Replacements in a minibinder against a DUF2750 domain-containing protein

The target is a DUF2750 domain-containing protein from Candidatus Paracaedibacteraceae.

Target sequence: MNSELDLEKEFNGRALKFIEEAVATEKIYVLVQDKMCVQTESLEFTREDDEPLDTIPLWTESYVENAKTWAEDYATLEEMPVSYLIEEFLPEIEEGYCSVGLNWDQDGIGRELPPFHLVQLLVKQVKEGKITEKDLDISEE

Starting binder sequence: MRRRLRRRKDRDRYRKLPRYVRINFEELKERREKRNKNLGIDLTFEEAIEILIFLADNAKNGEEFLEDYLEFVRRRREESERLLRLLEEQ

Predicted starting complex, target first:
Amino acid sequence: MNSELDLEKEFNGRALKFIEEAVATEKIYVLVQDKMCVQTESLEFTREDDEPLDTIPLWTESYVENAKTWAEDYATLEEMPVSYLIEEFLPEIEEGYCSVGLNWDQDGIGRELPPFHLVQLLVKQVKEGKITEKDLDISEE
Amino acid sequence: MRRRLRRRKDRDRYRKLPRYVRINFEELKERREKRNKNLGIDLTFEEAIEILIFLADNAKNGEEFLEDYLEFVRRRREESERLLRLLEEQ
């Protein structure tokens, strides 16, 4: 049986692994074509006026093969230090009203988070060493 | 942000969506590397995360933490740009 709950648990599992591995390895990966970040339309969020929102998918080391499969010959992986993610990349995405995708599967499906929510979870991971599925759901206002 | 969830048939809902590009990744990377090469001001992961922990611990709530985080990043960018201009004028 393949329910929405089973899918949600699978998406959440990969998102939690993203946070764990980002802190442990201090690096993540993004897809790049011609010096530009690859992105797609958000499936979890819209802008405040219900207009489409962009999502930029990110992967950690354990999931880079998913990224390569999803990208095919469209783009290639680039490594990004988490310090750069925090200091430069996520602020740009926050300003641009984008979400980030976390360790999406080979079909480009998975959990999204607002960029600042990811920052909060990285901090929590370092401070507490444990993140749960409930932590992924604090984005409601 | 309003949440949009995938709730439909598995394979019919996992269709390949259009991919596109809008953010100049290399420009951001090169700009940061130029600053680091000339100024030596890049933060390590440990330094960056410790600053974020400090901001989180001193913020009243998540919204203030966000504001303080973005202000910290903005100030660092402005200072680095100012220093690069001074170095080039020297």

All structures and changes in binding described here are computed predictions, unconfirmed by measurement.

1. Problem: Would p.Tyr20Phe, p.Arg32Lys and p.Phe65Ile in the starting binder be a predicted gain or loss for binding? Solution: A large loss, with no reliable pose. Originally, loop residue Tyr20 hydrogen-bonds to target Gln39, Thr40 and Asp54, Arg32 in helix 1 rests on target Tyr84, and Phe65 in helix 3 covers target Phe116 and Gln120. Losing that last aromatic contact may matter, but the three effects cannot be separated.

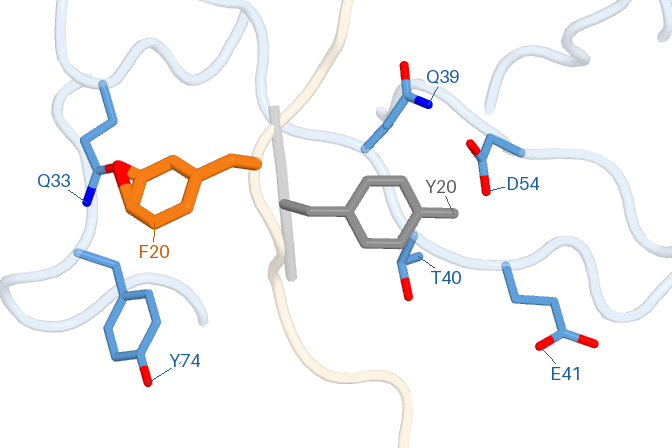
Binder p.Tyr20Phe near target Gln39, Thr40 and Asp54, with the old side chain gray, the new one orange and target residues blue. The close-ups each come from a single predicted structure, whose polar contacts are dashed; the text counts only contacts that most of the models share.

2. Problem: Suppose someone swaps in p.Ile23Asp and p.Ile49Asp. Is that a predicted upgrade for binding? Solution: No, a large downgrade, without a dependable pose. Binder loop residue Ile23 lies against target Cys37 and Ile56, while Ile49 in helix 2 meets target Leu122, Val123 and Val126. Burying a carboxylate on either nonpolar patch is probably costly.

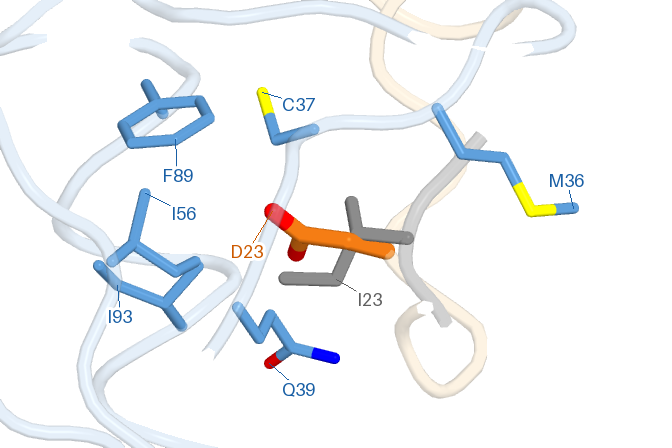
Binder p.Ile23Asp near target Cys37, Ile56 and Phe89.

3. Problem: Is the mutant with p.Arg3Leu, p.Asp10Thr and p.Glu26Ile predicted to outperform the running best at binding? Solution: No, they perform alike. In the binder's N-terminal loop, Leu3 newly reaches target Leu53 and Pro114, and Thr10 reaches target Leu43, but other loop contacts disappear. Ile26 in helix 1 keeps glutamate's backbone hydrogen bond to target Lys35, which needs no particular side chain.

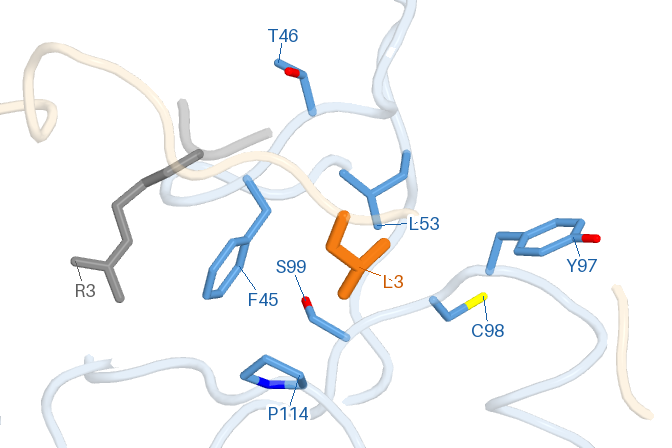
Binder p.Arg3Leu near target Leu53 and Pro114, with the old binder laid onto the new pose.

4. Problem: Would p.Arg8Lys with p.Tyr69Ile make a stronger or weaker predicted binder? Solution: Much weaker, it seems. Binder Tyr69 in helix 3 hydrogen-bonds to the target's Ile86 backbone and contacts its Ile86, Pro91, Phe116 and Val119; isoleucine retains only Phe116. Unlike the arginine, binder Lys8 engages a target loop, forming a salt bridge with Glu41, but this apparently cannot make up for the missing ring.

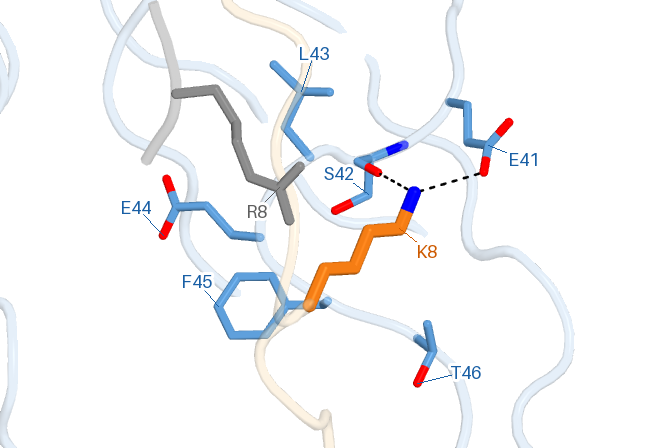
Binder p.Arg8Lys beside target Glu41 through Thr46, with the old binder laid onto the new pose.

5. Problem: How would you characterise the modelled impact of p.Leu5Trp, p.Tyr69Leu and p.Leu70Phe on the bound state? Solution: It is greatly destabilised, and no convincing pose emerges. Binder loop residue Leu5 only grazes target Glu44, whereas Leu70 in helix 3 sits on target Pro91. Another aliphatic residue at binder position 69 hints that a hydrogen-bonding ring matters there, though either added aromatic could also interfere.

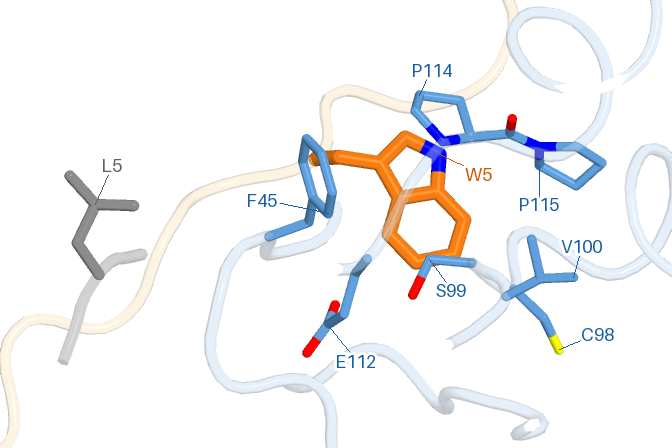
Binder p.Leu5Trp near target Phe45, Cys98 and Pro114, with the mutant laid onto the earlier pose.

6. Problem: Would p.Ile49Val with p.Leu66Pro be a computed gain or loss for binding? Solution: A large loss, leaving the pose uncertain. Valine shortens the binder side chain facing target Leu122, Val123 and Val126. Proline replaces a leucine touching target Glu94 and Phe116 and, lacking a backbone NH, may distort binder helix 3. Either could be responsible.

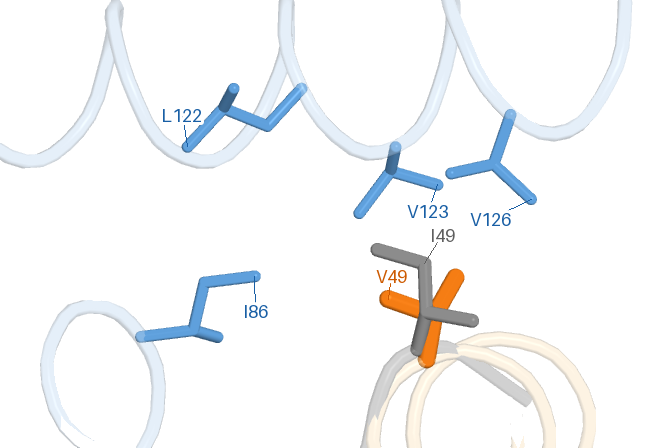
Binder p.Ile49Val near target Leu122, Val123 and Val126.

7. Problem: Suppose p.Arg3Tyr, p.Arg6Phe and p.Tyr69Trp go in. Is an upgrade in binding expected? Solution: No, more of a wash. Binder Trp69 preserves the hydrogen bond to the target's Ile86 backbone and trades packing on Ile86 for Leu90 and Glu94, so the larger ring seems to fit. In the binder loop, Phe6 picks up target Thr46, Arg47 and Glu48, while position 3 still has no lasting partner. The starting design remains the running best.

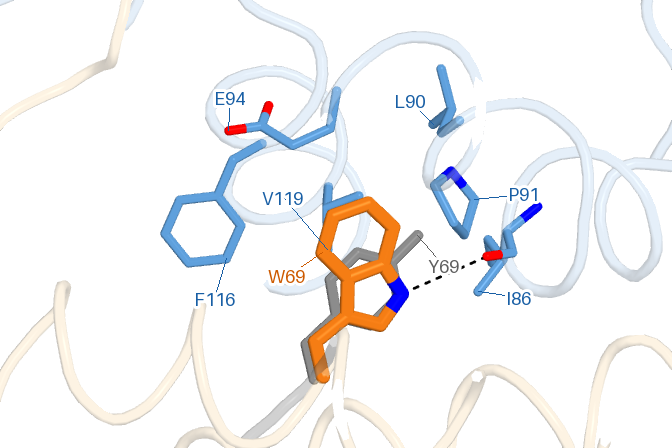
Binder p.Tyr69Trp among target Ile86, Leu90, Pro91, Glu94, Phe116 and Val119.

8. Problem: Does the mutant with p.Arg4Gln, p.Arg22Lys and p.Ala48Pro outperform the running best in predicted binding? Solution: No, it underperforms. Binder loop residue 22 loses its salt bridge to target Asp54. Binder Pro48 presses on target Ser83 and Glu87 but may strain helix 2, as its neighbour Ile49 leaves target Leu122. A new contact between binder Gln4 and target Glu48 apparently does not compensate.

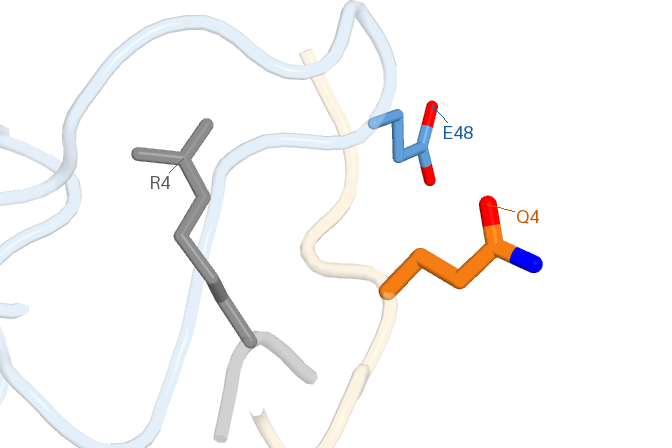
Binder p.Arg4Gln near target Glu48, with the old binder laid onto the new pose.

9. Problem: Would p.Leu66Arg with p.Tyr69Trp be a stronger or weaker candidate for binding in the model? Solution: Stronger, it seems, and this becomes the running best. Binder Arg66 keeps leucine's contacts with target Glu94 and Phe116 and adds a salt bridge to Glu94. Binder Trp69 again spreads across target Leu90, Pro91 and Val119. Since tryptophan brought no net benefit in mutant 7, the arginine or the pairing plausibly makes the difference.

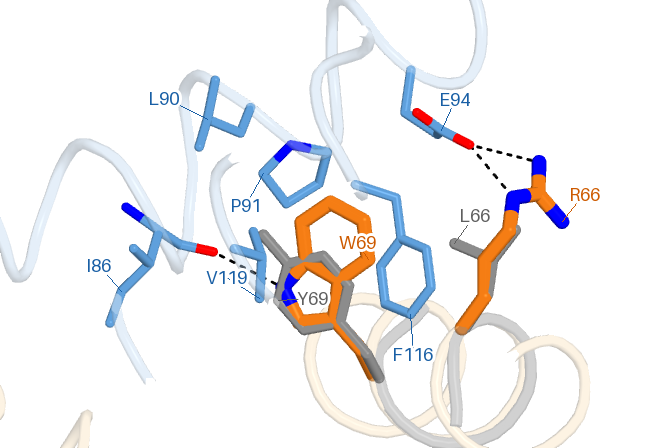
Binder p.Leu66Arg and p.Tyr69Trp near target Pro91, Glu94 and Phe116.

10. Problem: What is the predicted impact of p.Arg66Met and p.Arg76His on the bound state of the new running best? Solution: It is destabilised. Binder Met66 still touches target Phe116, but the salt bridge to target Glu94 vanishes, and binder Trp69 also loses that glutamate. Further along helix 3, His76 hydrogen-bonds to target Glu87, which the arginine only brushed. The missing charge at 66 is the likelier cause.

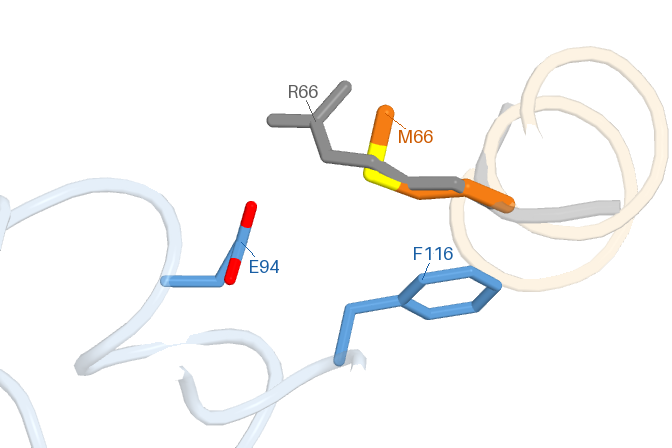
Binder p.Arg66Met near target Glu94 and Phe116.

11. Problem: Would p.Pro18Val, p.Ile23Val and p.Arg76Asp be an expected gain or loss for binding? Solution: Neither one. Binder Val23 retains the backbone hydrogen bond to target Cys37 and contacts target Ile56 and Phe89 in place of Ile93, suggesting that a smaller hydrophobic residue suffices. Binder loop residue Val18 finds target Tyr74, and Asp76 gives up only a glancing contact with target Glu87.

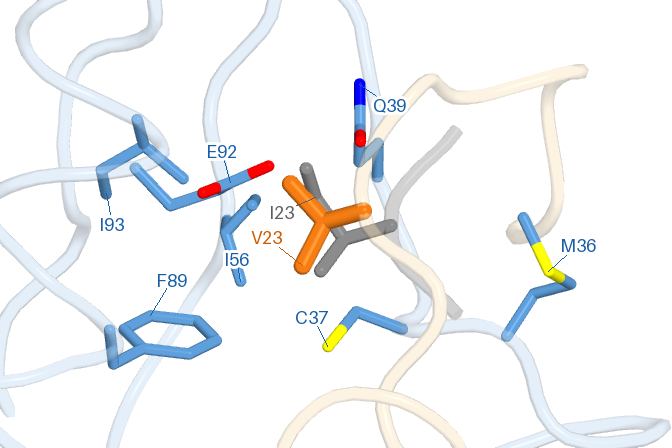
Binder p.Ile23Val near target Cys37, Ile56, Phe89 and Ile93.

12. Problem: Suppose someone introduces p.Arg8Tyr, p.Arg15Val and p.Arg35Ala. Would modelled binding be upgraded? Solution: No, it is about even. Binder loop position 15 loses its contacts, including a salt bridge to target Glu112, and position 35 in helix 1 loses one to target Glu88. Position 8 stays unengaged. These ion pairs may contribute little, perhaps because water competes for them.

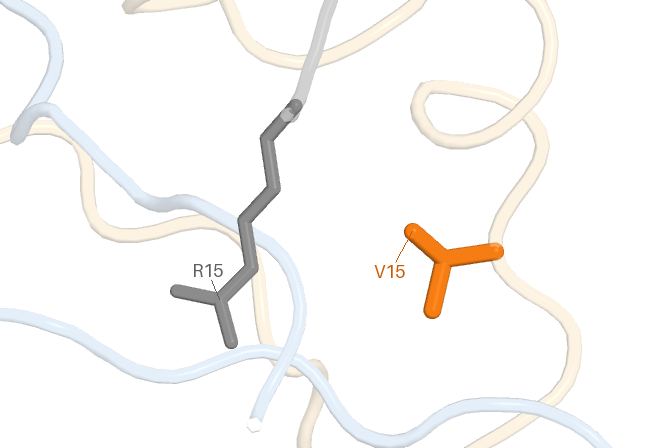
Binder p.Arg15Val, with the old binder laid onto the new pose and no target residue close enough to draw.

13. Problem: Is the mutant with p.Arg2Asp and p.Arg11Asn computed to bind better than the running best? Solution: No, they perform alike. Reversing the charge at binder position 2 removes a salt bridge to target Asp50, and a backbone hydrogen bond to target Thr46 goes too. Binder position 11 has no stable partner either way. The N-terminal loop appears to be a loose attachment.

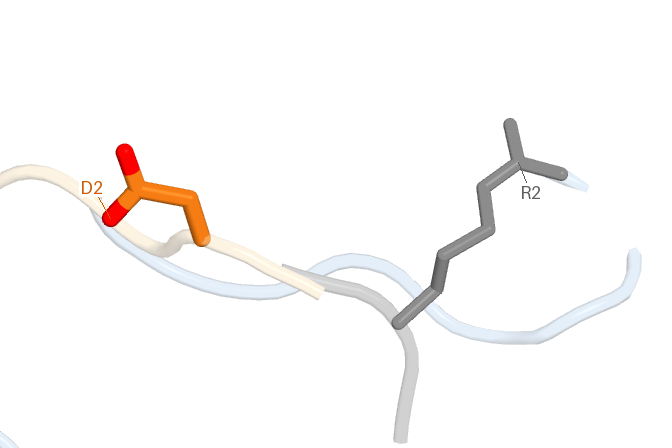
Binder p.Arg2Asp, with the old binder laid onto the new pose and no target residue near enough to show.

14. Problem: Would p.Arg2Asn, p.Arg13Leu and p.Arg19Leu give stronger or weaker predicted binding? Solution: Neither; it seems equivalent. Binder position 2 again lets go of target Thr46 and Asp50, and Leu13 sheds faint contacts with target Leu43 and Ile109. Leu19, replacing a scarcely engaged arginine, settles on target Tyr74. These loop arginines look dispensable.

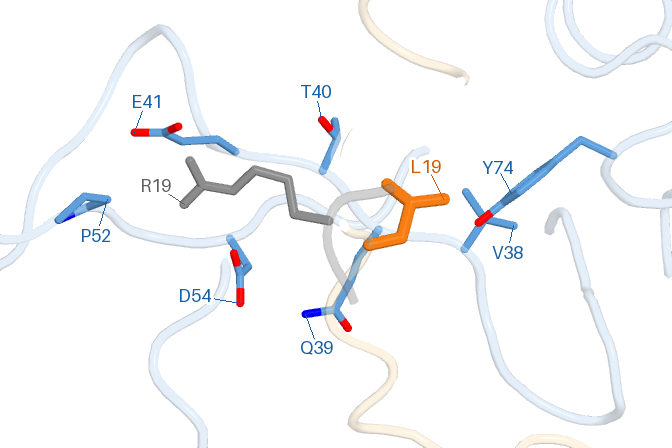
Binder p.Arg19Leu near target Gln39, Pro52 and Tyr74.

15. Problem: How would you characterise the computed effect of p.Tyr20Pro, p.Arg32Val and p.Gly62Pro on the bound state? Solution: It is stabilised, and this mutant becomes the running best. The pose shifts. Binder Pro20 gives up tyrosine's hydrogen bond to target Asp54 but nestles against Asp54 and Tyr97, while binder Pro18 and Val21 gain hydrogen bonds through their backbones to target Arg47 and Gln39. Binder Val32 touches target Glu88 as well as Tyr84. Pro62 in helix 3, like the glycine, only skims target Phe116 and Gln120. The prolines may stiffen the binder helpfully, but no replacement is tested alone.

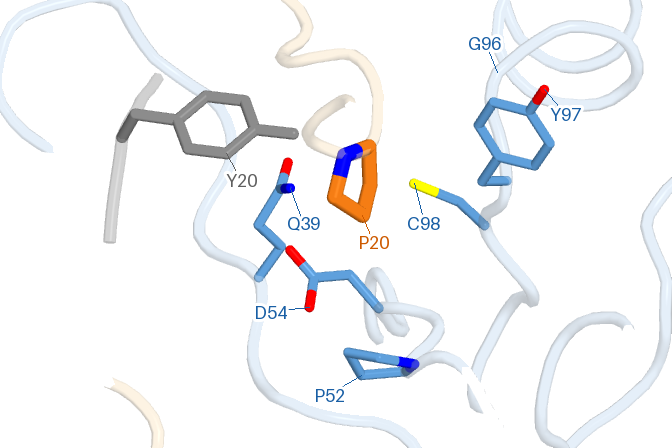
Binder p.Tyr20Pro near target Asp54 and Tyr97, with the old binder laid onto the new pose.

16. Problem: Would p.Leu28Asp with p.Ala56Gly be a predicted gain or loss for binding? Solution: A loss. Binder Leu28 in helix 1 rests on target Glu88 and Phe89; aspartate leaves both, plausibly repelled by the acid and ill suited to the ring. Gly56 loses a light touch on target Val123 and may loosen binder helix 2. The pose moves, and the new loop hydrogen bonds to target Arg47 and Gln39 disappear.

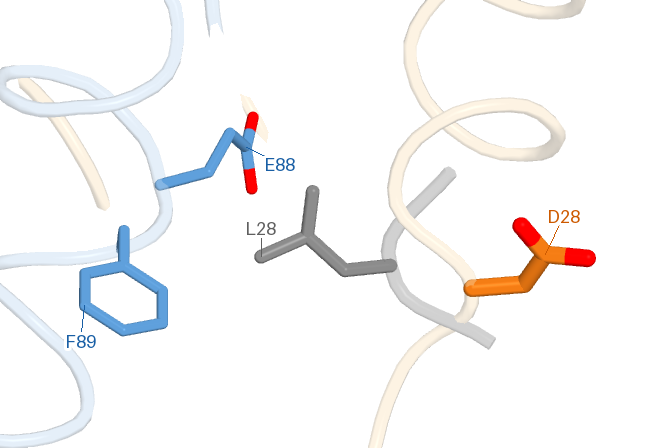
Binder p.Leu28Asp near target Glu88 and Phe89.

The best design overall is mutant 15, which carries p.Tyr20Pro, p.Arg32Val, p.Gly62Pro, p.Leu66Arg and p.Tyr69Trp. It is predicted to bind better than the starting design, with a confidently modelled interface.

Final binder sequence: MRRRLRRRKDRDRYRKLPRPVRINFEELKERVEKRNKNLGIDLTFEEAIEILIFLADNAKNPEEFREDWLEFVRRRREESERLLRLLEEQ

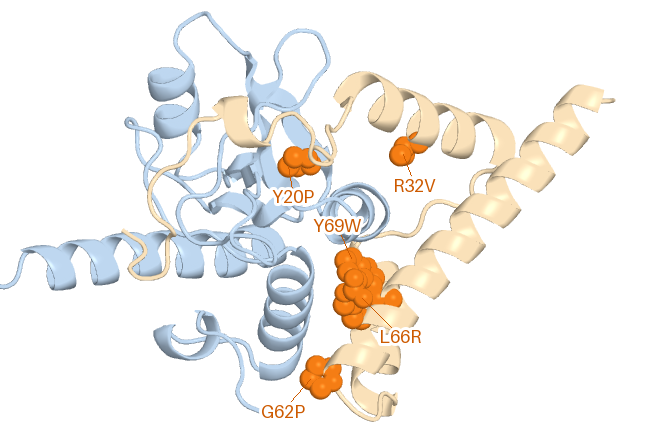
The final complex, with the target pale blue, the binder pale orange and side chains that differ from the start as orange spheres.

What does this target want from a binder? Although the replacements come in groups, the predictions favor a hydrogen-bonding aromatic, tyrosine or tryptophan, at binder position 69, against target Pro91, Phe116 and Val119. Beside it they favor Arg66, paired with target Glu94, and retention of Phe65. Hydrophobic residues suit binder position 49, facing target Leu122, Val123 and Val126, position 23, pairing through its backbone with target Cys37, and position 28, on target Phe89. Binder Phe25 and Phe45 also sit on largely nonpolar patches but are never varied. Pro20, Val32 and Pro62 are favored as a set, while much of the N-terminal loop tolerates change.

The predictions argue against aspartate at binder positions 23, 28 and 49, aliphatic residues at 69, and proline at 48 or 66. They also warn that extra loop contacts need not improve a design.